The binder covers a short, largely hydrophobic strand of the target, the strand beside it, a nearby helix and loop, and at first also the C-terminal tail. The target is a bacterial anaerobic ribonucleoside-triphosphate reductase activating protein, and the binder is a nanobody. All structures and binding outcomes here are computed, and none is measured.

Target sequence: MLKYVNTGVVFQEIPDETTLSINISGCPNRCPGCHSRYLWADTGTILDTDAIDTFVEEYRNDFTCICFMGGDNDPAEVERLALYVHQRYPQLKVGWYSGKQYFPHHIDRNSFDYFKLGPYIAHLGCLKDRNTNQRMYQKTAHNCFEDITARFWETE

Starting nanobody: QLQLVESGGGLVQAGGSLRLSCTASGSYLKGGWFRQGPGKEREFVAYIDISDGSTYYADSVKGRFTISRDNAKNTLYLQMNSLKSEDTAVYYCAAEYYDRGTNRIVWGKGTRVTVSS

In silico complex, binder last:
């Protein structure tokens, strides 16, 4: 079971997308220096298919991608909701921000168009820092994923 | 509610240039341009983060298009150079803004750009 605390539609979470970010609570990772410590607690509203339908109605066509920000406490539920989005809203892309080093073996990575791996390590920074341990991947075909992390370092 | 008014679209020959403008009725956090070609999905072109001036471009337009802003006029620009027939599309201005505790995106109505060969 997943719970969310807040949502928002933003440009920066996924390169090239306008993204509905869903901030998921119950984060088990407890990274030192985490910027989102309020998400460690078991708080918020149940995140289910009805919640997703409500977000799509509220934000209408204002986004191209839904991104689950967290959910490492229940990766199978993140995947279930990702598959629901693909079935119900086939025009939308699906992303996942995981704080784990590796993608879980029991989850099919093809269920996501994008995923981020890597815990927050303060001296290495986040995705926008060139020295980051975090990696963003994009699905280009079935079982084919490209590391697109450098997209976060392209500023002019 | 935040409103966006686009202008500057038109017909141009390949190799030519156009500048699109987008004037906002209020403050926003990030501004951007998307486009939709005939029979295609809407695709990202460029955006700018108002807080630090950082810009980001789709690979297909890097080196040819430049996004900028005029804070005094609250206007976002897209300078399009070395235009190709593949750039033919309706161009949409978009802005990310904070509304009543949540981040939202608003879209303009679009302006048509046609590039003739």
């Amino acid at each position: 079971m997943l719970k969310y605390v807040n949502t928002g539609v933003v440009f920066q979470e996924i390169p090239d997308e306008t993204t509905l970010s869903i901030n998921i609570s119950g984060c088990p990772n407890r990274c030192p220096g985490c910027h989102s410590r309020y998400l460690w607690a078991d708080t918020g509203t149940i995140l289910d298919t009805d919640a997703i339908d409500t977000f799509v109605e509220e934000y209408r066509n204002d986004f191209t991608c839904i991104c689950f920000m967290g959910g490492d406490n229940d990766p199978a539920e993140v995947e279930r909701l990702a598959l629901y989005v693909h079935q119900r809203y086939p025009q939308l892309k699906v992303g996942w921000y995981s704080g784990k080093q590796y993608f879980p073996h029991h989850i099919d990575r093809n269920s996501f168009d994008y995923f981020k791996l890597g815990p927050y390590i303060a001296h290495l920074g986040c995705l926008k820092d060139r020295n980051t341990n975090q990696r963003m991947y994009q699905k280009t075909a079935h079982n084919c994923f490209e590391d697109i992390t450098a997209r976060f370092w392209e500023t002019e | 509610q935040l409103q966006l008014v686009e202008s500057g679209g038109g017909l141009v020959q390949a190799g030519g240039s156009l500048r699109l403008s987008c004037t906002a009725s209020g403050s926003y956090l990030k501004g951007g341009w998307f486009r939709q070609g005939p029979g295609k999905e809407r695709e990202f072109v460029a955006y700018i983060d108002i807080s630090d001036g950082s810009t980001y471009y789709a690979d297909s337009v890097k080196g040819r298009f430049t996004i900028s802003r005029d804070n005094a006029k609250n206007t976002l620009y897209l300078q399009m150079n070395s235009l190709k027939s593949e750039d033919t599309a309706v161009y949409y201005c978009a802005a990310e803004y904070y509304d009543r505790g949540t981040n939202r995106i608003v879209w303009g109505k679009g302006t048509r750009v046609t590039v003739s060969s």

Numbering runs sequentially along each chain and follows no antibody scheme. At the start, binder K30, F34, A94, E96 and I105 surround target F11. Binder N103 pairs backbone to backbone with target V9, and binder R104 forms a salt bridge with target E58. Every swap is in the binder, and each mutant is built on and compared with the parent, the best design so far.

Evaluating G31E+Y56W. Binder G31 grazes target F11, and binder Y56 rests on E154 and T155 in the target's tail. This mutant is predicted to bind more weakly than the parent. It has no reliable pose, so new contacts cannot be read. A carboxylate beside the target's phenyl ring may be costly, as may extra bulk at the tail, but the two effects are not separated.

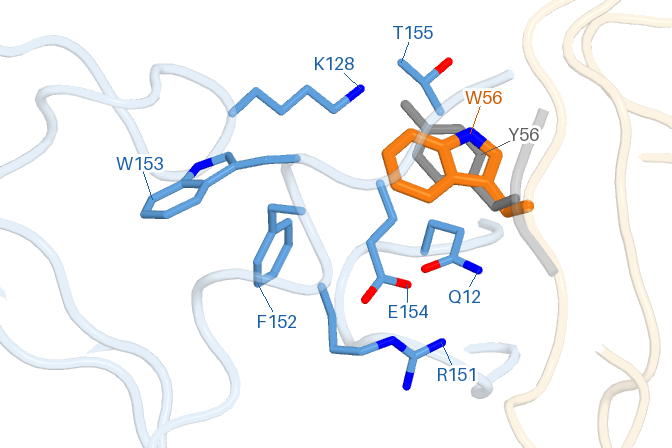
Y56W near target Q12, R151, E154 and T155, with the old side chain gray, the new one orange and target residues blue. Each close-up shows one of several predicted models, with close polar atoms joined by dashes; some don't hold up in repeat predictions, and the text doesn't count them.

G31W changes only the glycine at the edge of target F11. The predicted outcome is a loss of affinity, and the binder's placement becomes uncertain. Both mutants that add a side chain here fall behind, which suggests that space is tight or that the backbone needs glycine's flexibility.

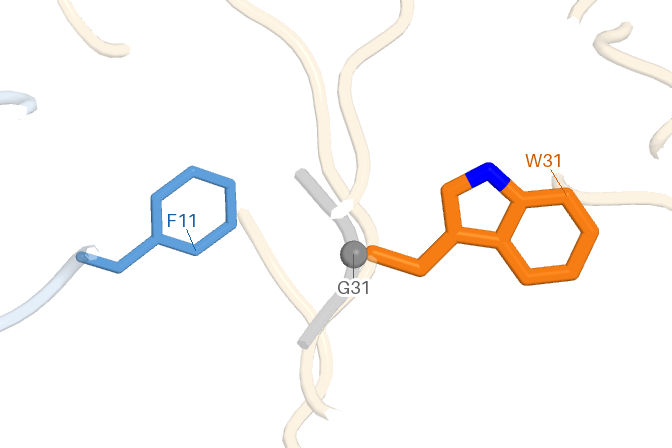
G31W beside target F11.

In D49Y+E96F, binder D49 has no lasting target contact, while binder E96 lies against target V10 and F11 and hydrogen bonds to the F11 backbone. The pair is expected to leave the binder far less able to bind. No dependable complex emerges. Phenylalanine cannot make that side-chain hydrogen bond, a plausible cost, though D49Y may contribute.

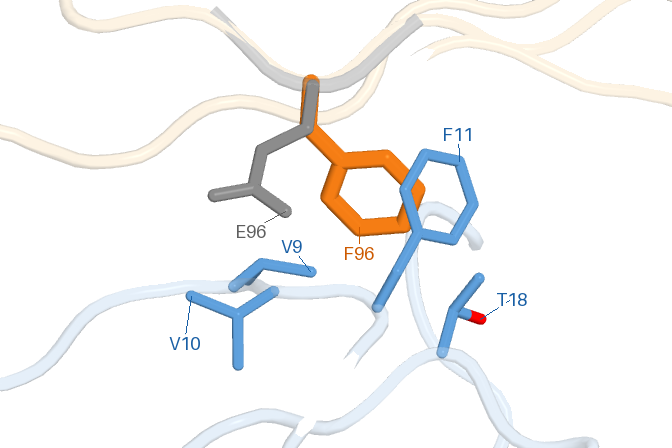
E96F laid onto the parent's pose, with target V9, V10, F11 and T18.

D49T+T102Y changes the same aspartate along with binder T102, which brushes target T7, G8 and Y59. Should these swaps be adopted, the target is predicted to be held far more weakly. The pose is unresolved. A tyrosine ring may crowd the space between the target's strand and helix, but its share of the loss is unknown.

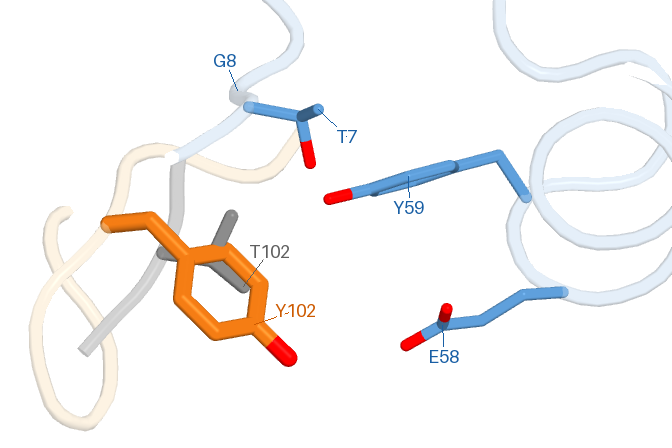
T102Y with target T7, G8, E58 and Y59.

S51D+T102N replaces binder S51, which has no regular partner on the target, and again the lightly touching T102. Modelled affinity decreases relative to the parent, and no trustworthy contacts are available. Asparagine is close to threonine in size, so bulk is an unlikely explanation here. Threonine's branched shape could matter, or the new charge at 51 could be responsible.

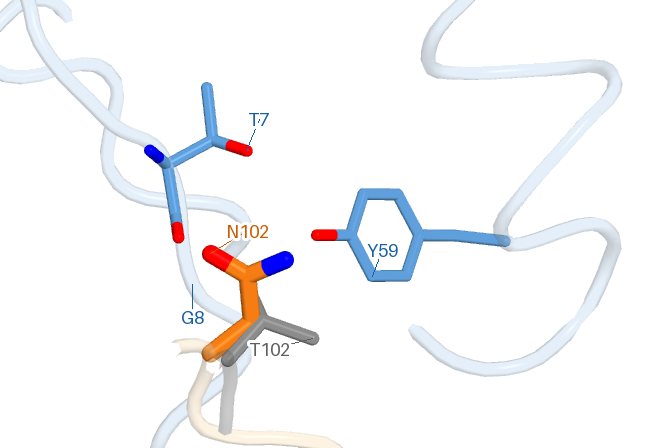
T102N with target T7, G8 and Y59.

Evaluating K30V, at a lysine that leans on target F11. This mutant is predicted to bind more weakly than the parent and cannot be placed with confidence. Lysine's long methylene chain can lie along an aromatic ring, and valine, although hydrophobic, is probably too short to do the same job.

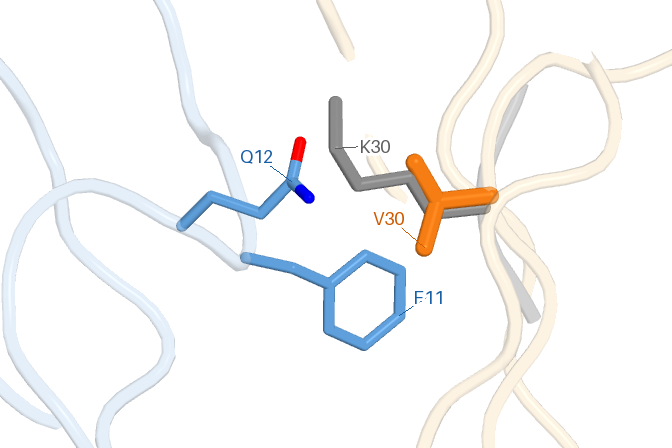
K30V beside target F11 and Q12.

A94M+E96L alters two neighbours of target F11: binder A94 touches it, and binder E96 bonds to its backbone while also contacting target V10. The predicted outcome is a large loss of affinity, with no settled pose. Leucine, like phenylalanine, leaves position 96 without a polar tip, which may strand a target backbone group without a partner. Methionine at 94 could also be too long.

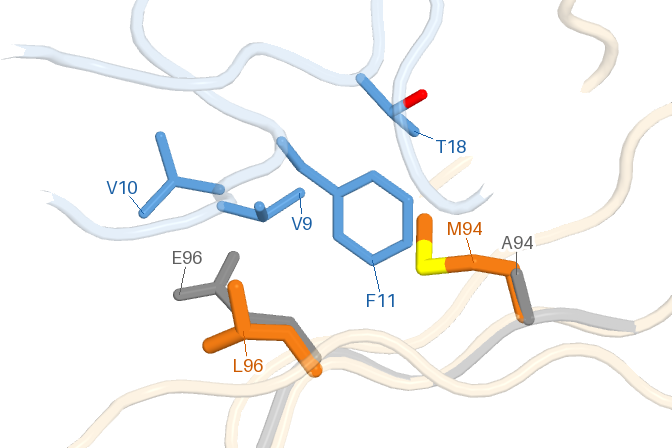
A94M+E96L laid onto the parent's pose, with target V9, V10, F11 and T18.

D49Q alone changes the aspartate that makes no consistent contact with the target. It is expected to leave the binder less able to bind. The complex is poorly defined, and the parent's contacts do not explain the loss. The result does caution against blaming only the partner swaps in the earlier D49 mutants.

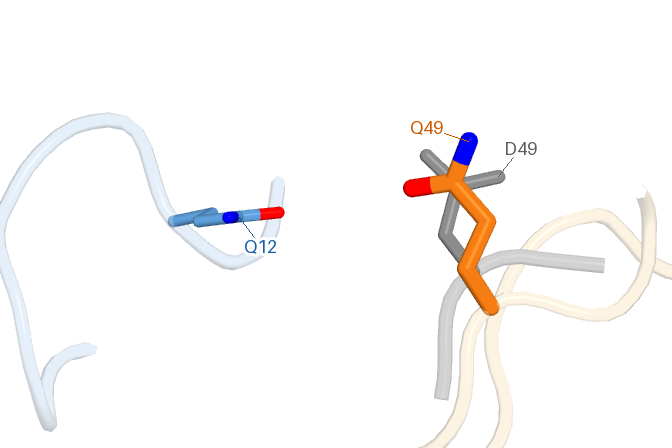
D49Q near target Q12.

In N103H+R104F, binder N103 pairs with the target V9 backbone and touches V10, while binder R104 bridges to target E58 and lies on Y59. With these swaps, the target is predicted to be held more weakly. No clear binding geometry results. Histidine could in principle keep a backbone bond, but phenylalanine cannot form a salt bridge, so the lost charge is a reasonable, unproven suspect.

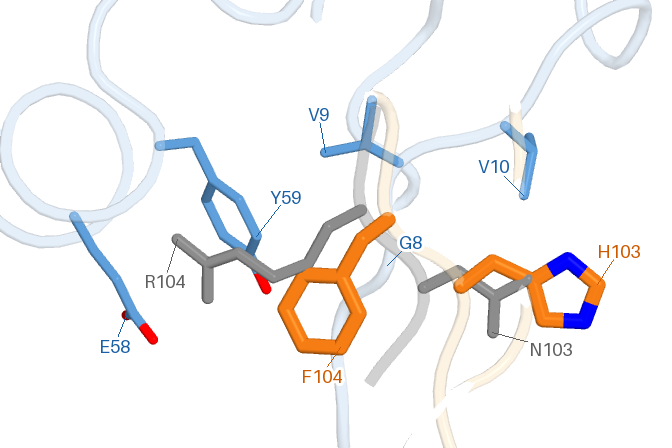
N103H+R104F with target V9, V10, E58 and Y59.

D49Q+T55Q combines the swap at the unengaged D49 with one at binder T55, which skims target E154, T155 and E156. Computed affinity is roughly maintained, and the starting design remains the parent. Binder Q55 rests on target E156 and makes a backbone-to-backbone hydrogen bond with it, while binder Q49 just reaches target K128. Elsewhere, binder K30 gains a bond to the target F11 backbone, and binder K62 settles against target E154 as binder Y56 leaves it. Since D49Q alone loses ground, T55Q appears to compensate, perhaps by securing the tail.

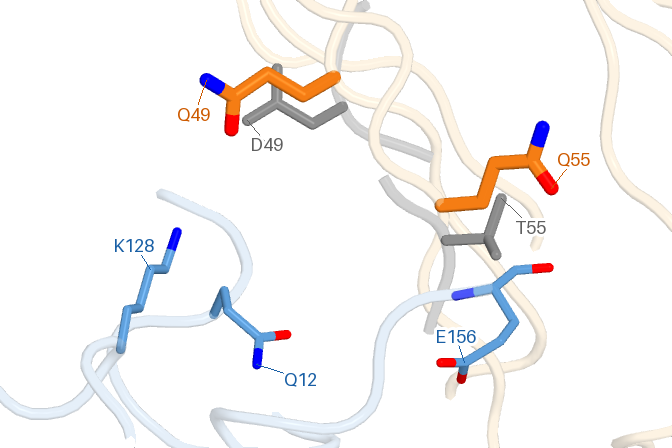
D49Q+T55Q with target Q12, K128 and E156.

K30Y+N103S replaces the lysine on target F11 and the asparagine that pairs with target V9 and touches V10. This mutant is predicted to bind far more weakly than the parent, and it yields no credible pose. A rigid ring may substitute poorly for flexible lysine, and serine offers less surface to target V10. Either or both could account for the drop.

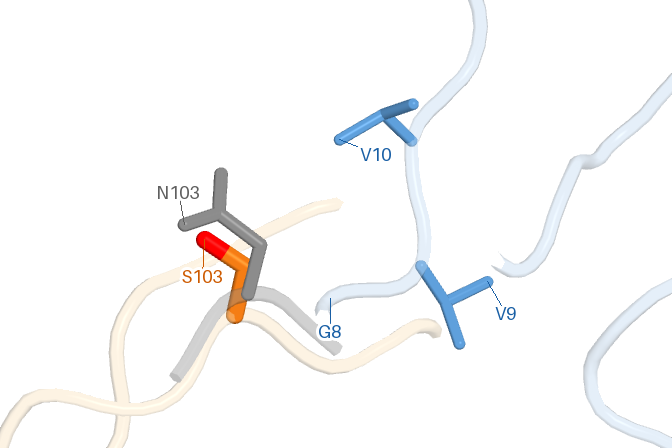
N103S laid onto the parent's pose, with target G8, V9 and V10.

E96D+I105V shortens two side chains by one carbon each. Binder E96 bonds to the target F11 backbone, and binder I105 spans target V9, V10, F11 and T18. The predicted outcome is a large loss of affinity. The docking is uncertain, but both swaps preserve chemical character, so reach seems to matter at one or both positions.

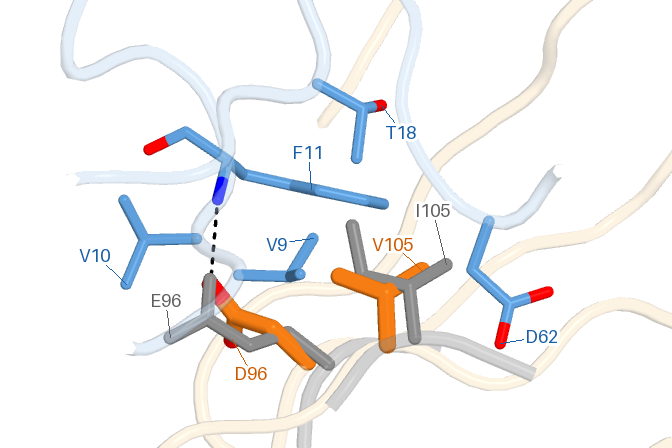
E96D+I105V with target V9, V10, F11, T18 and D62.

E96Q puts an amide in place of the carboxylate that sits against target V10 and F11 and bonds to the F11 backbone. The swap is expected to leave the binder better able to bind, and this mutant becomes the parent. Binder Q96 keeps the same contacts, so the gain presumably comes from chemistry. Glutamine has glutamate's length, can both donate and accept hydrogen bonds, and costs less to bury beside hydrophobic residues. This fits the mutants carrying F, L or D here, which each lack either the polar tip or the reach.

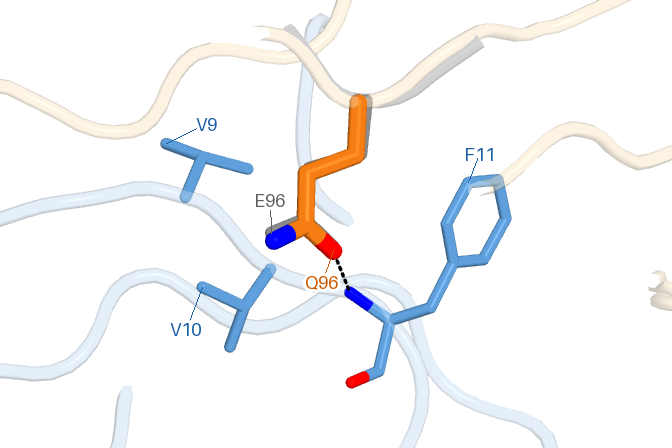
E96Q with target V9, V10 and F11.

A94I enlarges an alanine that, in this parent, only grazes target F11. Should it be adopted, the target is predicted to be held about equally tightly, so the parent stays. Binder I94 makes fuller contact with target F11, but binder W107 comes off target T18. The two changes may cancel.

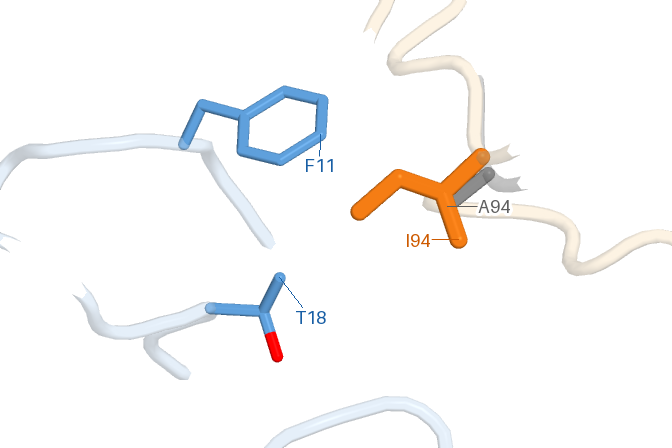
A94I with target F11 and T18.

A94I+I105M repeats that swap at the edge of target F11 and adds one at binder I105, which covers target V9, V10, F11 and T18. Modelled affinity increases, and both swaps join E96Q in the parent. Binder I94 presses on target F11, while binder M105 keeps the isoleucine's partners and extends to target D62. Binder R42 gains a hydrogen bond to the target F63 backbone, although binder F34 loses target F11 and binder W107 loses target T18. As A94I alone is neutral, the longer, more pliable methionine probably makes the difference. Whether it needs I94 beside it is untested.

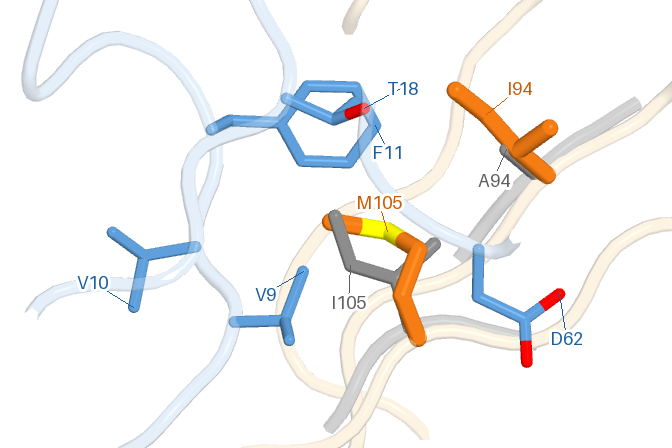
A94I+I105M with target V9, V10, F11, T18 and D62.

In L29S+Y56S, binder L29 has no persistent target contact. Binder Y56 now lies on target Q12, E154 and T155 and hydrogen bonds to target R151. This mutant is predicted to bind more strongly than the parent, and both swaps are carried forward. Binder S29 stays out of the interface, and binder S56 only brushes target Q12 and R151. Binder F34 and F44 close on target F11, and binder K30 bonds to its backbone, while binder Q96 and N103 lose their packing on target F11 and V10, respectively. A close approach of like charges, binder D59 and target E154, also disappears. Less bulk at the tail may let the binder seat better around target F11, but an indirect effect of L29S is also possible.

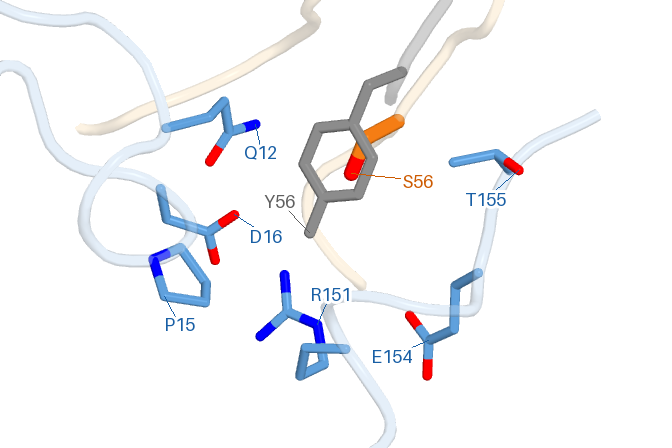
Y56S with target Q12, D16, R151, E154 and T155.

I94A+M105I restores two starting residues. In the parent, binder I94 contacts target F11, and binder M105 contacts target V9, F11, T18 and D62. The predicted outcome is a large loss of affinity, so the parent is kept. Binder A94 hardly reaches target F11, and binder I105 picks up target V10 but gives up D62. Binder K30 loses its bond to target F11, and binder F34 leaves target F11 and T64. A new bond from binder T55 to the target E156 backbone and renewed packing by binder Q96 and N103 do not make up for this. The I94 and M105 pair seems to support the fit of its neighbours as well as making contacts of its own.

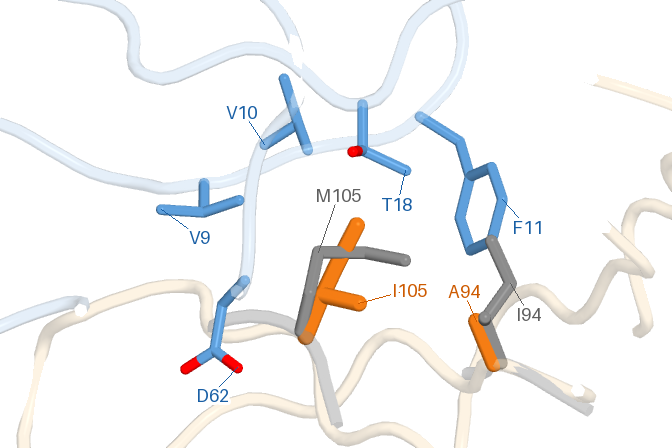
I94A+M105I with target V9, V10, F11, T18 and D62.

The best design overall is L29S+Y56S+A94I+E96Q+I105M. It is predicted to bind far better than the start, and its interface is modelled with confidence.

Final nanobody: QLQLVESGGGLVQAGGSLRLSCTASGSYSKGGWFRQGPGKEREFVAYIDISDGSTSYADSVKGRFTISRDNAKNTLYLQMNSLKSEDTAVYYCIAQYYDRGTNRMVWGKGTRVTVSS

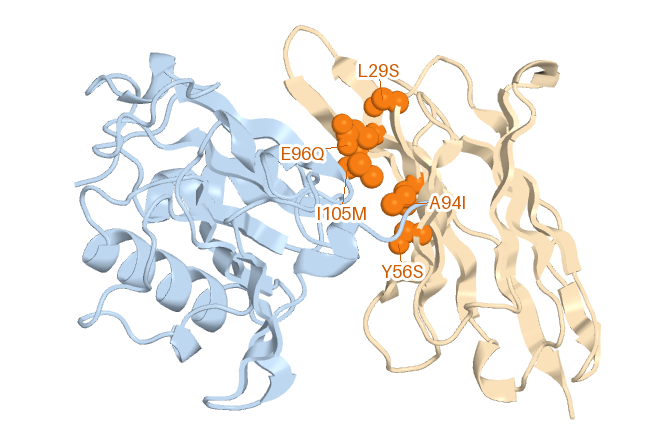
The whole final complex, with the target pale blue, the binder pale orange and the side chains that differ from the start as orange spheres.

The predictions favor a binder that encloses target F11 and satisfies its backbone. Binder F34, F44, Y47 and I94 supply aromatic and aliphatic walls, while K30 and Q96 supply long side chains with hydrogen-bonding tips. At 96, a neutral amide is preferred to the acid. Together with I94, a flexible hydrophobic M105 spans the surface from target V9 to D62. Around this core, binder N103 pairs with the target V9 backbone, binder R104 offers a positive charge to target E58, and binder T102 and R104 rest on target Y59. Binder R42 and W107 bond to the backbone of the target loop from N61 to F63. Extensive contact with the target's tail appears dispensable, and serines at binder 29 and 56 are favored as a pair.

The predictions argue against a bulky residue in place of binder G31, a short branched one at K30, and assuming that D49 is free to change because it lacks contacts. With less certainty, since these swaps come in pairs, they also disfavor a nonpolar or shortened side chain at 96, a smaller one at 105, replacing T102 or N103, and removing the charge at 104.